# A minibinder against a Bacillaceae glycosyltransferase 2-like protein

A tryptophan marks the binding site on this target, a glycosyltransferase 2-like domain-containing protein from Bacillaceae. It sits on a hydrophobic strand that pairs with the first strand of a 63-residue minibinder. All structures and outcomes here are computed predictions, not assay results.

Target sequence: MVKISLCMIVKNEEEVLRQCLDSVKGICDEIIIVDTGSTDKTKELAGEYTKKVIDFEWIDDFSAARNFAFQQATSPYILWLDADDILQEENQKNSKS

Starting binder: GRILLMPKDDWKDADDFYSEISMEYDKDGNKILRAFIFDKKDDSLIQKYVFIFKNGEMTPIEQ

This is the structural model for those sequences.
């Protein structure tokens, strides 16, 4: 059985976060959002998808924030996305209209 | 943006790799997740995952 934890670091991504999370929520068993200091509605939006919205004070070290997010993950596989990414659907050979 | 899918235990080396990930549907409507992992140094393919999401469960399939 494949289980996947989504790990993301976000700050002030209210305009893109919903479409990003909608693209992957059907394949992830766990969603972990590390917020490094949002002042917009980013955390509220993230809370619609997961209870694991965790504050991490930015200390100018991306690796520290990333490692913190990985420590929260409980699945065998980790999927990493940036908030402005969308997992693309491809339908090249088997399209049904 | 950067997308990467790897086993949790392999993530200490994640900065050496990048991936191409896509989803598609087969003729029966099952979601297929494909992930190709490449070495940044020479763009060689080092790992391929193909997973099918069916009946609420994701399982590996052979290519």
């Amino acid at each position: 059985m494949v289980k996947i934890s989504l790990c993301m670091i976000v700050k002030n991504e209210e305009e893109v976060l919903r479409q990003c999370l909608d693209s992957v929520k059907g394949i992830c068993d766990e969603i972990i959002i590390v917020d490094t200091g949002s002042t917009d509605k980013t955390k509220e939006l993230a809370g619609e998808y997961t209870k694991k919205v965790i504050d991490f004070e930015w200390i100018d070290d991306f690796s520290a924030a990333r490692n913190f997010a990985f420590q929260q993950a409980t699945s065998p596989y980790i999927l990493w996305l940036d908030a402005d990414d969308i997992l693309q659907e491809e339908n090249q050979k088997n399209s049904k209209s | 943006g950067r997308i990467l899918l790897m086993p949790k235990d392999d993530w200490k080396d994640a900065d050496d790799f990048y991936s191409e990930i896509s989803m598609e549907y087969d003729k029966d409507g099952n979601k297929i997740l494909r992930a190709f992992i490449f070495d940044k140094k020479d763009d060689s393919l080092i790992q391929k995952y193909v997973f099918i999401f069916k009946n609420g469960e994701m399982t590996p399939i052979e290519q």

Each design modifies the current lead, initially the starting binder.

## Around target Trp80 and Glu89

When G1S, W11I and Y25R are modeled together, the complex is stabilized, and this design becomes the current lead. Binder Arg25 forms a salt bridge with target Glu89, where tyrosine offered a hydrogen bond and packing. In a binder loop, Ile11 keeps the tryptophan's contacts with target Phe70 and Ile78 but gives up Trp80. Binder Ser1 only grazes the target, and Met23 loses a backbone hydrogen bond to target Gln88. The charge pair may explain the gain, but no mutation is isolated.

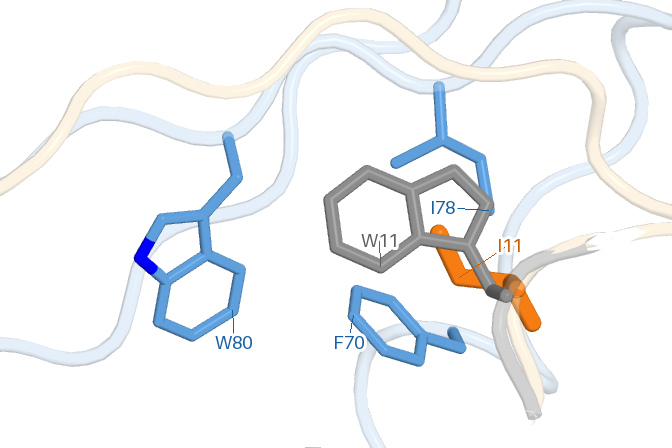
W11I beside target Phe70, Ile78 and Trp80, with the old side chain gray, the new one orange and target residues blue. Only one of the repeated predictions is pictured each time, with dashes for its possible hydrogen bonds; the text goes by what most predictions agree on, which may be fewer bonds.

Combining L4Q, I21L and K31E is predicted to impair binding severely, so the lead stays. Binder Gln4 retains the backbone hydrogen bond to target Trp80, and Leu21 still rests against target Leu87. Binder Glu31, however, replaces a lightly engaged lysine with a negative charge near target Glu89. Repulsion is a plausible cause, though the other mutations may contribute.

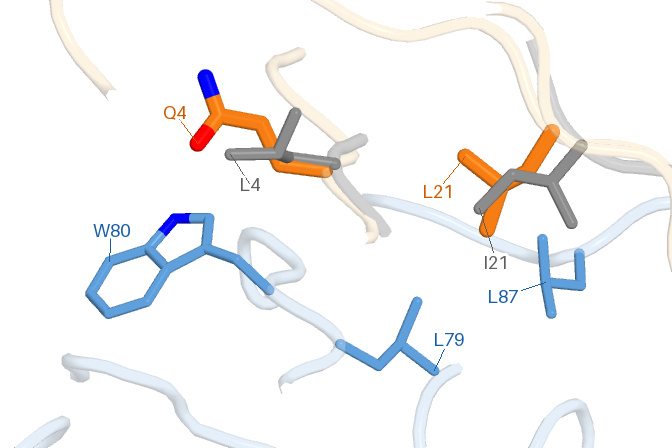
L4Q and I21L with target Leu79, Trp80 and Leu87.

## Target Ile27, Met1 and Glu89

The L33I variant's predicted binding parallels that of the current lead, and it is not kept. Either isomer on the binder's third strand meets target Ile27, apparently supplying similar hydrophobic surface.

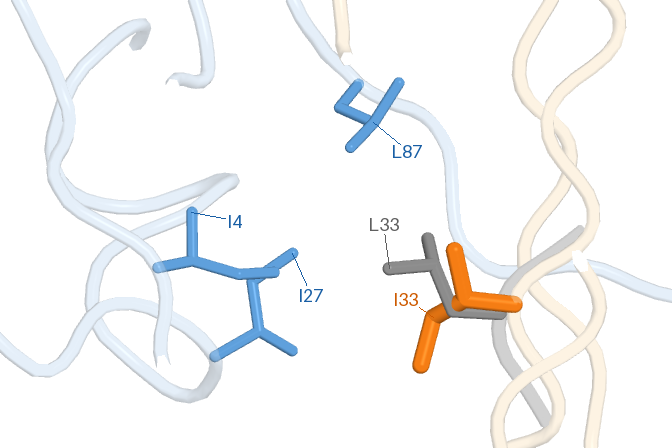
L33I with target Ile4, Ile27 and Leu87.

The E57I variant's computed affinity stays level with the lead's, so Glu57 remains. On the binder's fifth strand, both side chains lie against target Met1, and the more hydrophobic one brings no evident advantage.

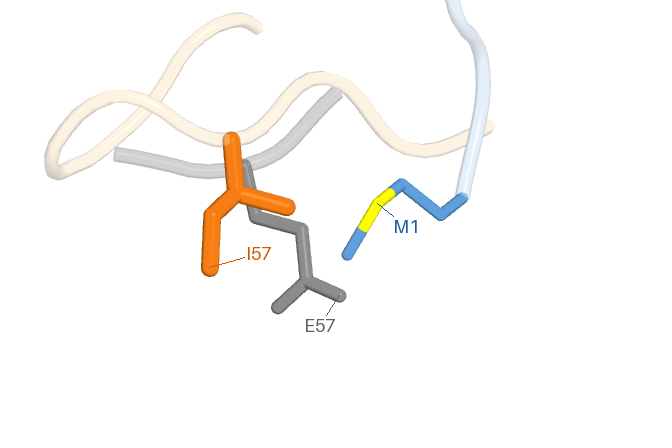
E57I beside target Met1.

With K31L, the binder's modeled hold on the target tightens, making this the current lead. On the third strand, Lys31 only brushes target Ile27 and Glu89, whereas Leu31 settles against Glu89. Glutamate has methylene groups as well as a charge, and covering them may be worth more than a loosely placed lysine.

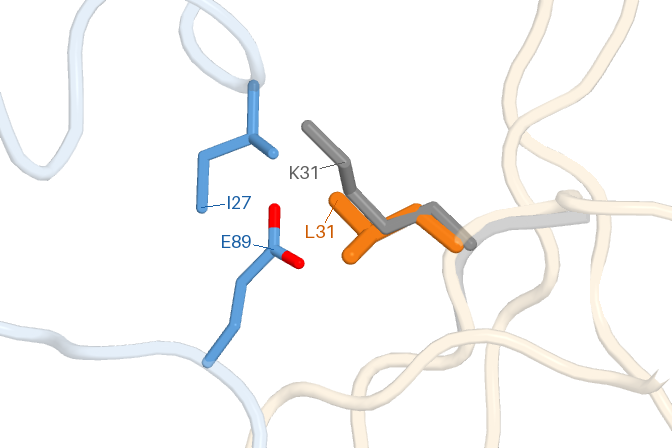
K31L with target Ile27 and Glu89.

## The paired strands and nearby hydrophobic surfaces

The way I see it, L4A with S22M and L33I is a large predicted loss for binding, and none is kept. Binder Ala4 preserves the backbone bond to target Trp80, Met22 gains contact with target Glu90, and Ile33 engages target Ile27 more fully. Elsewhere, binder Ile3 and Pro60 pick up target Leu87 and Val2, while binder Ala14 and Met23 lose target Phe70 and Ile27. Since L33I alone is neutral in an earlier lead, suspicion falls on the other mutations. Alanine favors strands less than leucine does, which could matter at position 4.

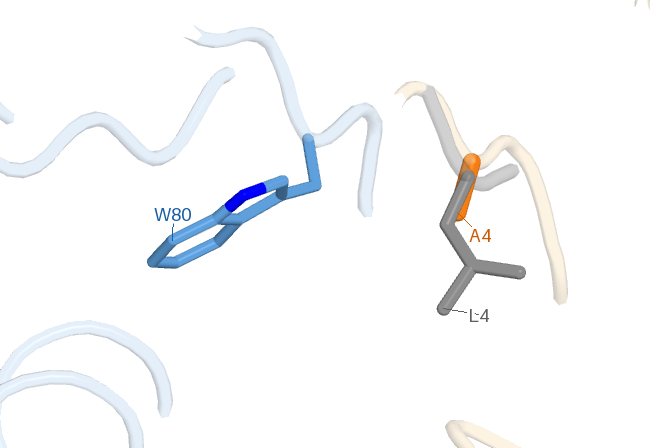
L4A beside target Trp80.

When F53L is modeled, the complex is stabilized, and the mutation joins the lead. This position on the binder's fourth strand only skims target Gly26 before and after, so its own contacts do not explain the gain. Binder Met58 newly reaches target Ile4, suggesting that the smaller residue lets its surroundings settle.

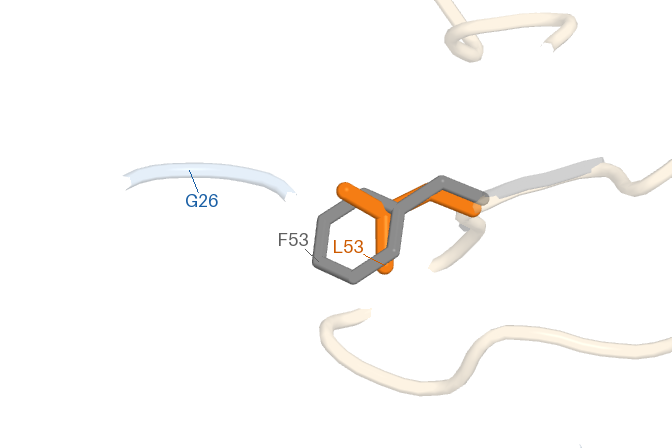
F53L near target Gly26.

Together, I11V and Y49M are expected to improve binding, and both are carried forward. Binder Val11 still touches target Phe70 and Ile78, and Met49 takes over the tyrosine's contact with target Tyr77. Smaller or more flexible side chains may fit these surfaces better, but the unchanged partners leave the cause open.

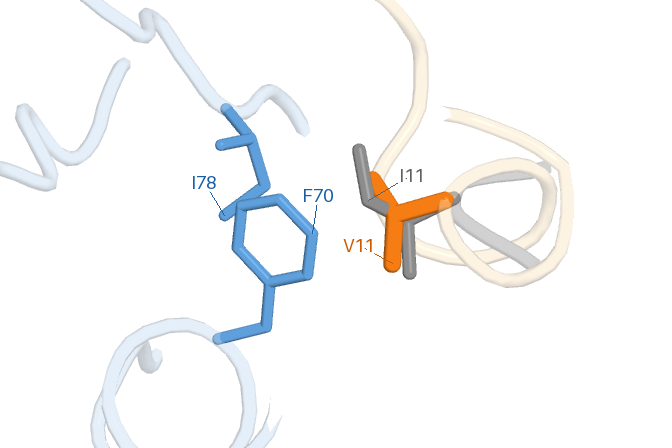
I11V with target Phe70 and Ile78.

## The acidic stretch and the binder's N-terminus

The variant with M23L and E24T matches the current lead in predicted binding and is set aside. On the binder's second strand, Leu23 keeps methionine's contacts along target Leu87 to Glu90 but loses Ile27. Binder Thr24 makes fuller contact with target Glu90, and binder Asp15 gains a hydrogen bond to target Ser63. These changes may cancel.

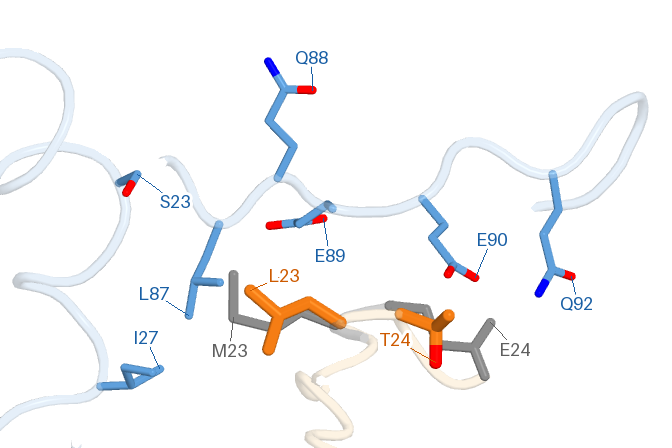
M23L and E24T with target Ser23, Ile27 and Leu87 through Glu90.

With S1K and M6V, computed affinity sinks far below that of the lead, which stands. Binder Ser1 hydrogen-bonds to target Asp85, but Lys1 finds no lasting partner despite its complementary charge. Binder Val6 keeps the backbone bond to target Ile78, and Lys8 adds contact with target Pro76. Either the lost serine bond or the shorter, branched side chain at position 6 could be responsible.

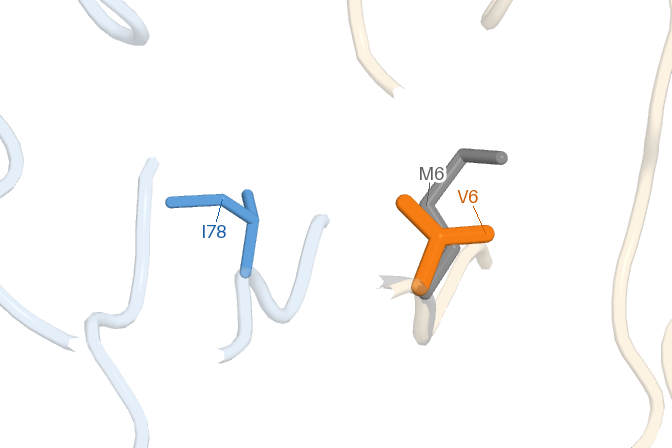
M6V beside target Ile78.

With R2Q and L4K, the predicted hold loosens, and both are dropped. Binder position 2 remains at the fringe of target Trp80, Asp82 and Asp85. Binder Lys4 keeps the backbone bond to Trp80, and Ser1 gains a hydrogen bond to target Asp84, so the contacts do not explain the loss. Removing arginine near acidic residues may cost something. Every design replacing Leu4 has also fared worse, though always with other mutations present.

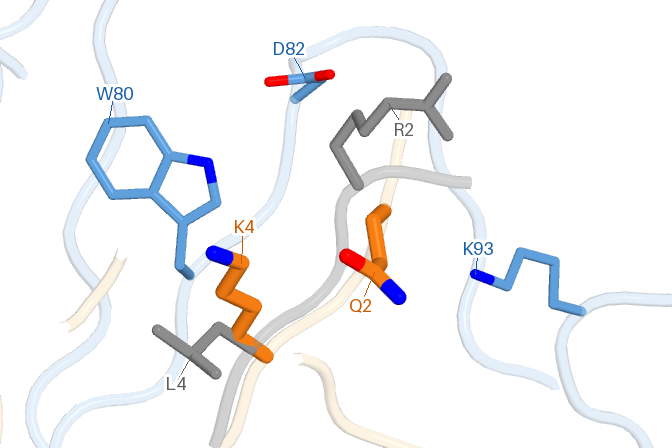
L4K and R2Q with target Trp80, Asp82 and Lys93.

## The target's N-terminus

I read P60E as a non-event for predicted binding, and the lead is unchanged. Binder Pro60, on the fifth strand, sits against target Val2, while Glu60 only grazes Val2 and Tyr77. The proline contact seems to contribute little.

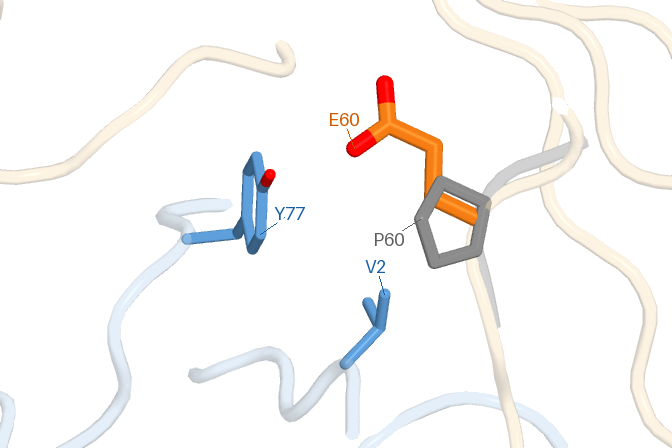
P60E with target Val2 and Tyr77.

When E57I is modeled again, now in the updated lead, the complex is unaffected and the mutation is left out. As before, isoleucine simply replaces glutamate against target Met1.

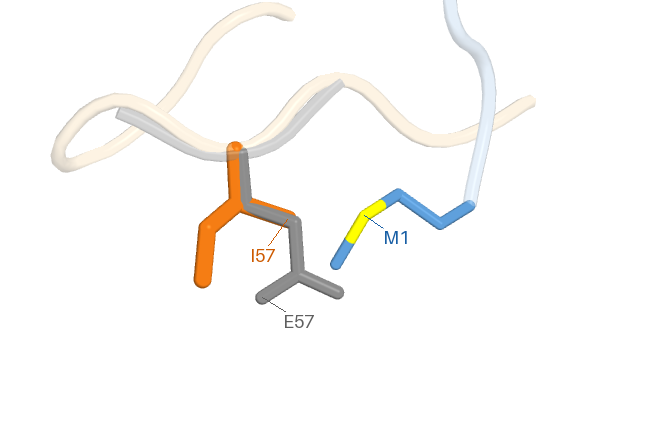
E57I next to target Met1.

Pairing I52R with P60E makes no appreciable difference to predicted binding, and neither is adopted. Binder position 52, on the fourth strand, has no persistent target partner as either residue. Glu60 again weakens the contact with target Val2 without evident cost.

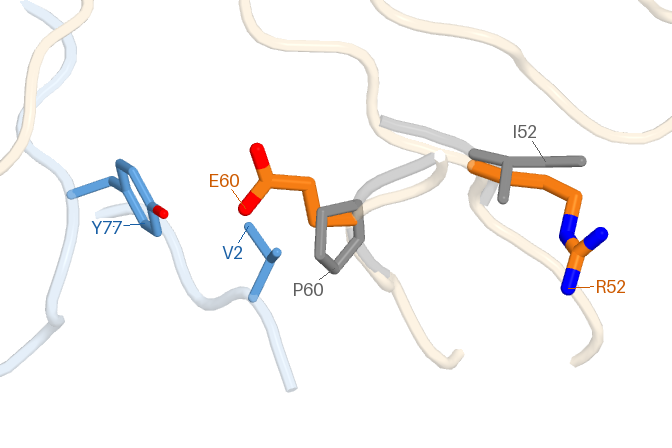
P60E and I52R with target Val2 and Tyr77.

The E57V variant's modeled binding parallels the lead's, so Glu57 stays. Valine meets target Met1 just as glutamate and isoleucine do, perhaps because a chain terminus is too accommodating to discriminate among them.

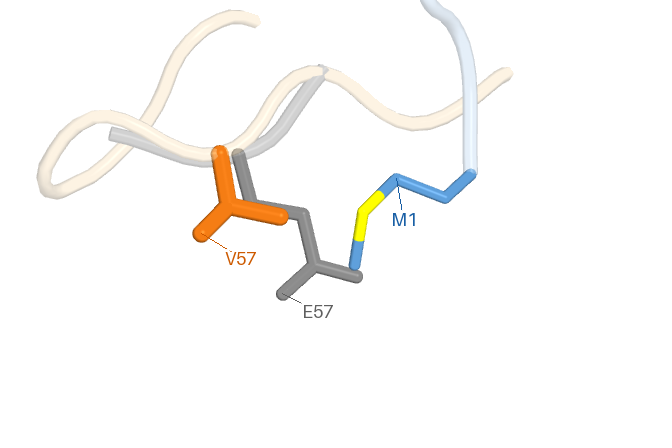
E57V beside target Met1.

## The loop before target Tyr77

With K8Y, F17T and M49Y, predicted affinity falls below the lead's, and the design is dropped. Binder Tyr8 keeps the backbone bond to target Pro76 and lies against Ala73, Pro76 and Ile78, but loses lysine's hydrogen bond to the Ala73 backbone. Binder position 17 has no stable target contact either way, Tyr49 still meets target Tyr77, and binder Ala14 loses target Phe70. The missing hydrogen bond is a plausible cause, although M49Y also undoes part of an earlier favorable pair, and F17T could disturb the binder's fold.

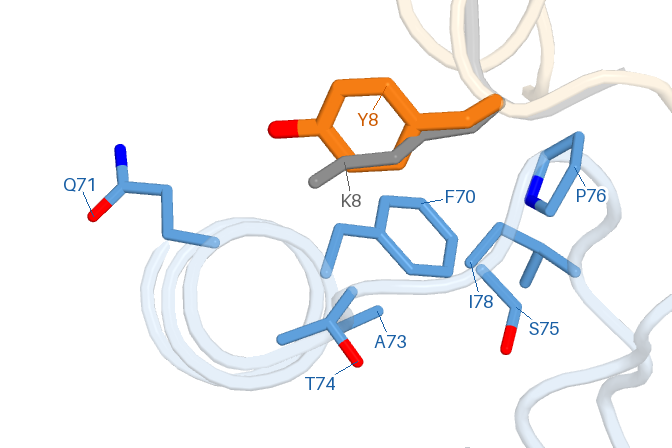
K8Y with target Phe70, Ala73, Pro76 and Ile78.

## What this target wants from a binder

The best design carries G1S, W11V, Y25R, K31L, Y49M and F53L. It is predicted to bind far better than the start, and its interface is modeled with confidence.

Final binder: SRILLMPKDDVKDADDFYSEISMERDKDGNLILRAFIFDKKDDSLIQKMVFILKNGEMTPIEQ

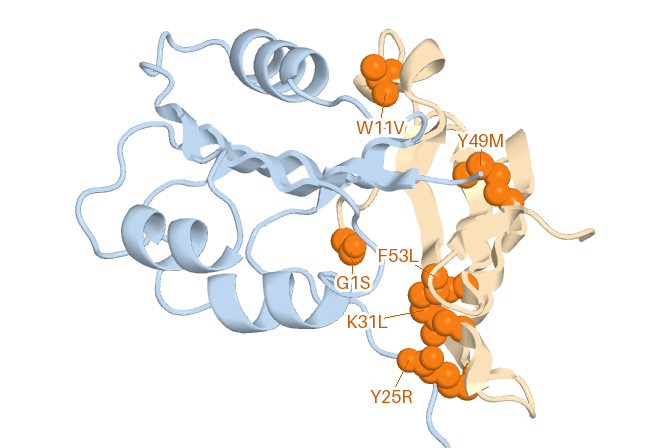
The final complex, with the target pale blue, the binder pale orange and side chains that differ from the start as orange spheres.

The predictions favor a binder that pairs its backbone with the target's: positions 4, 6 and 8 with target Trp80, Ile78 and Pro76, Met23 with target Glu90, and Met58 with target Val2. Hydrophobic side chains surround these bonds, including a compact Val11 against target Phe70 and Ile78, and Met49 and Phe51 against target Tyr77. Leucines at binder positions 31 and 53 have the clearest support, since each helps as a single mutation.

The favored polar contacts join binder Ser1 to target Asp85, Lys8 to the target Ala73 backbone, Asp15 to target Arg66, and Arg25 to target Glu89, though none is tested alone. The substitutions tried at binder positions 33, 52, 57 and 60 offer no predicted gain. On evidence from combined mutations, the predictions argue against an acidic residue at position 31 and against replacing Leu4, and they suggest caution with Ser1, Met6 and Lys8.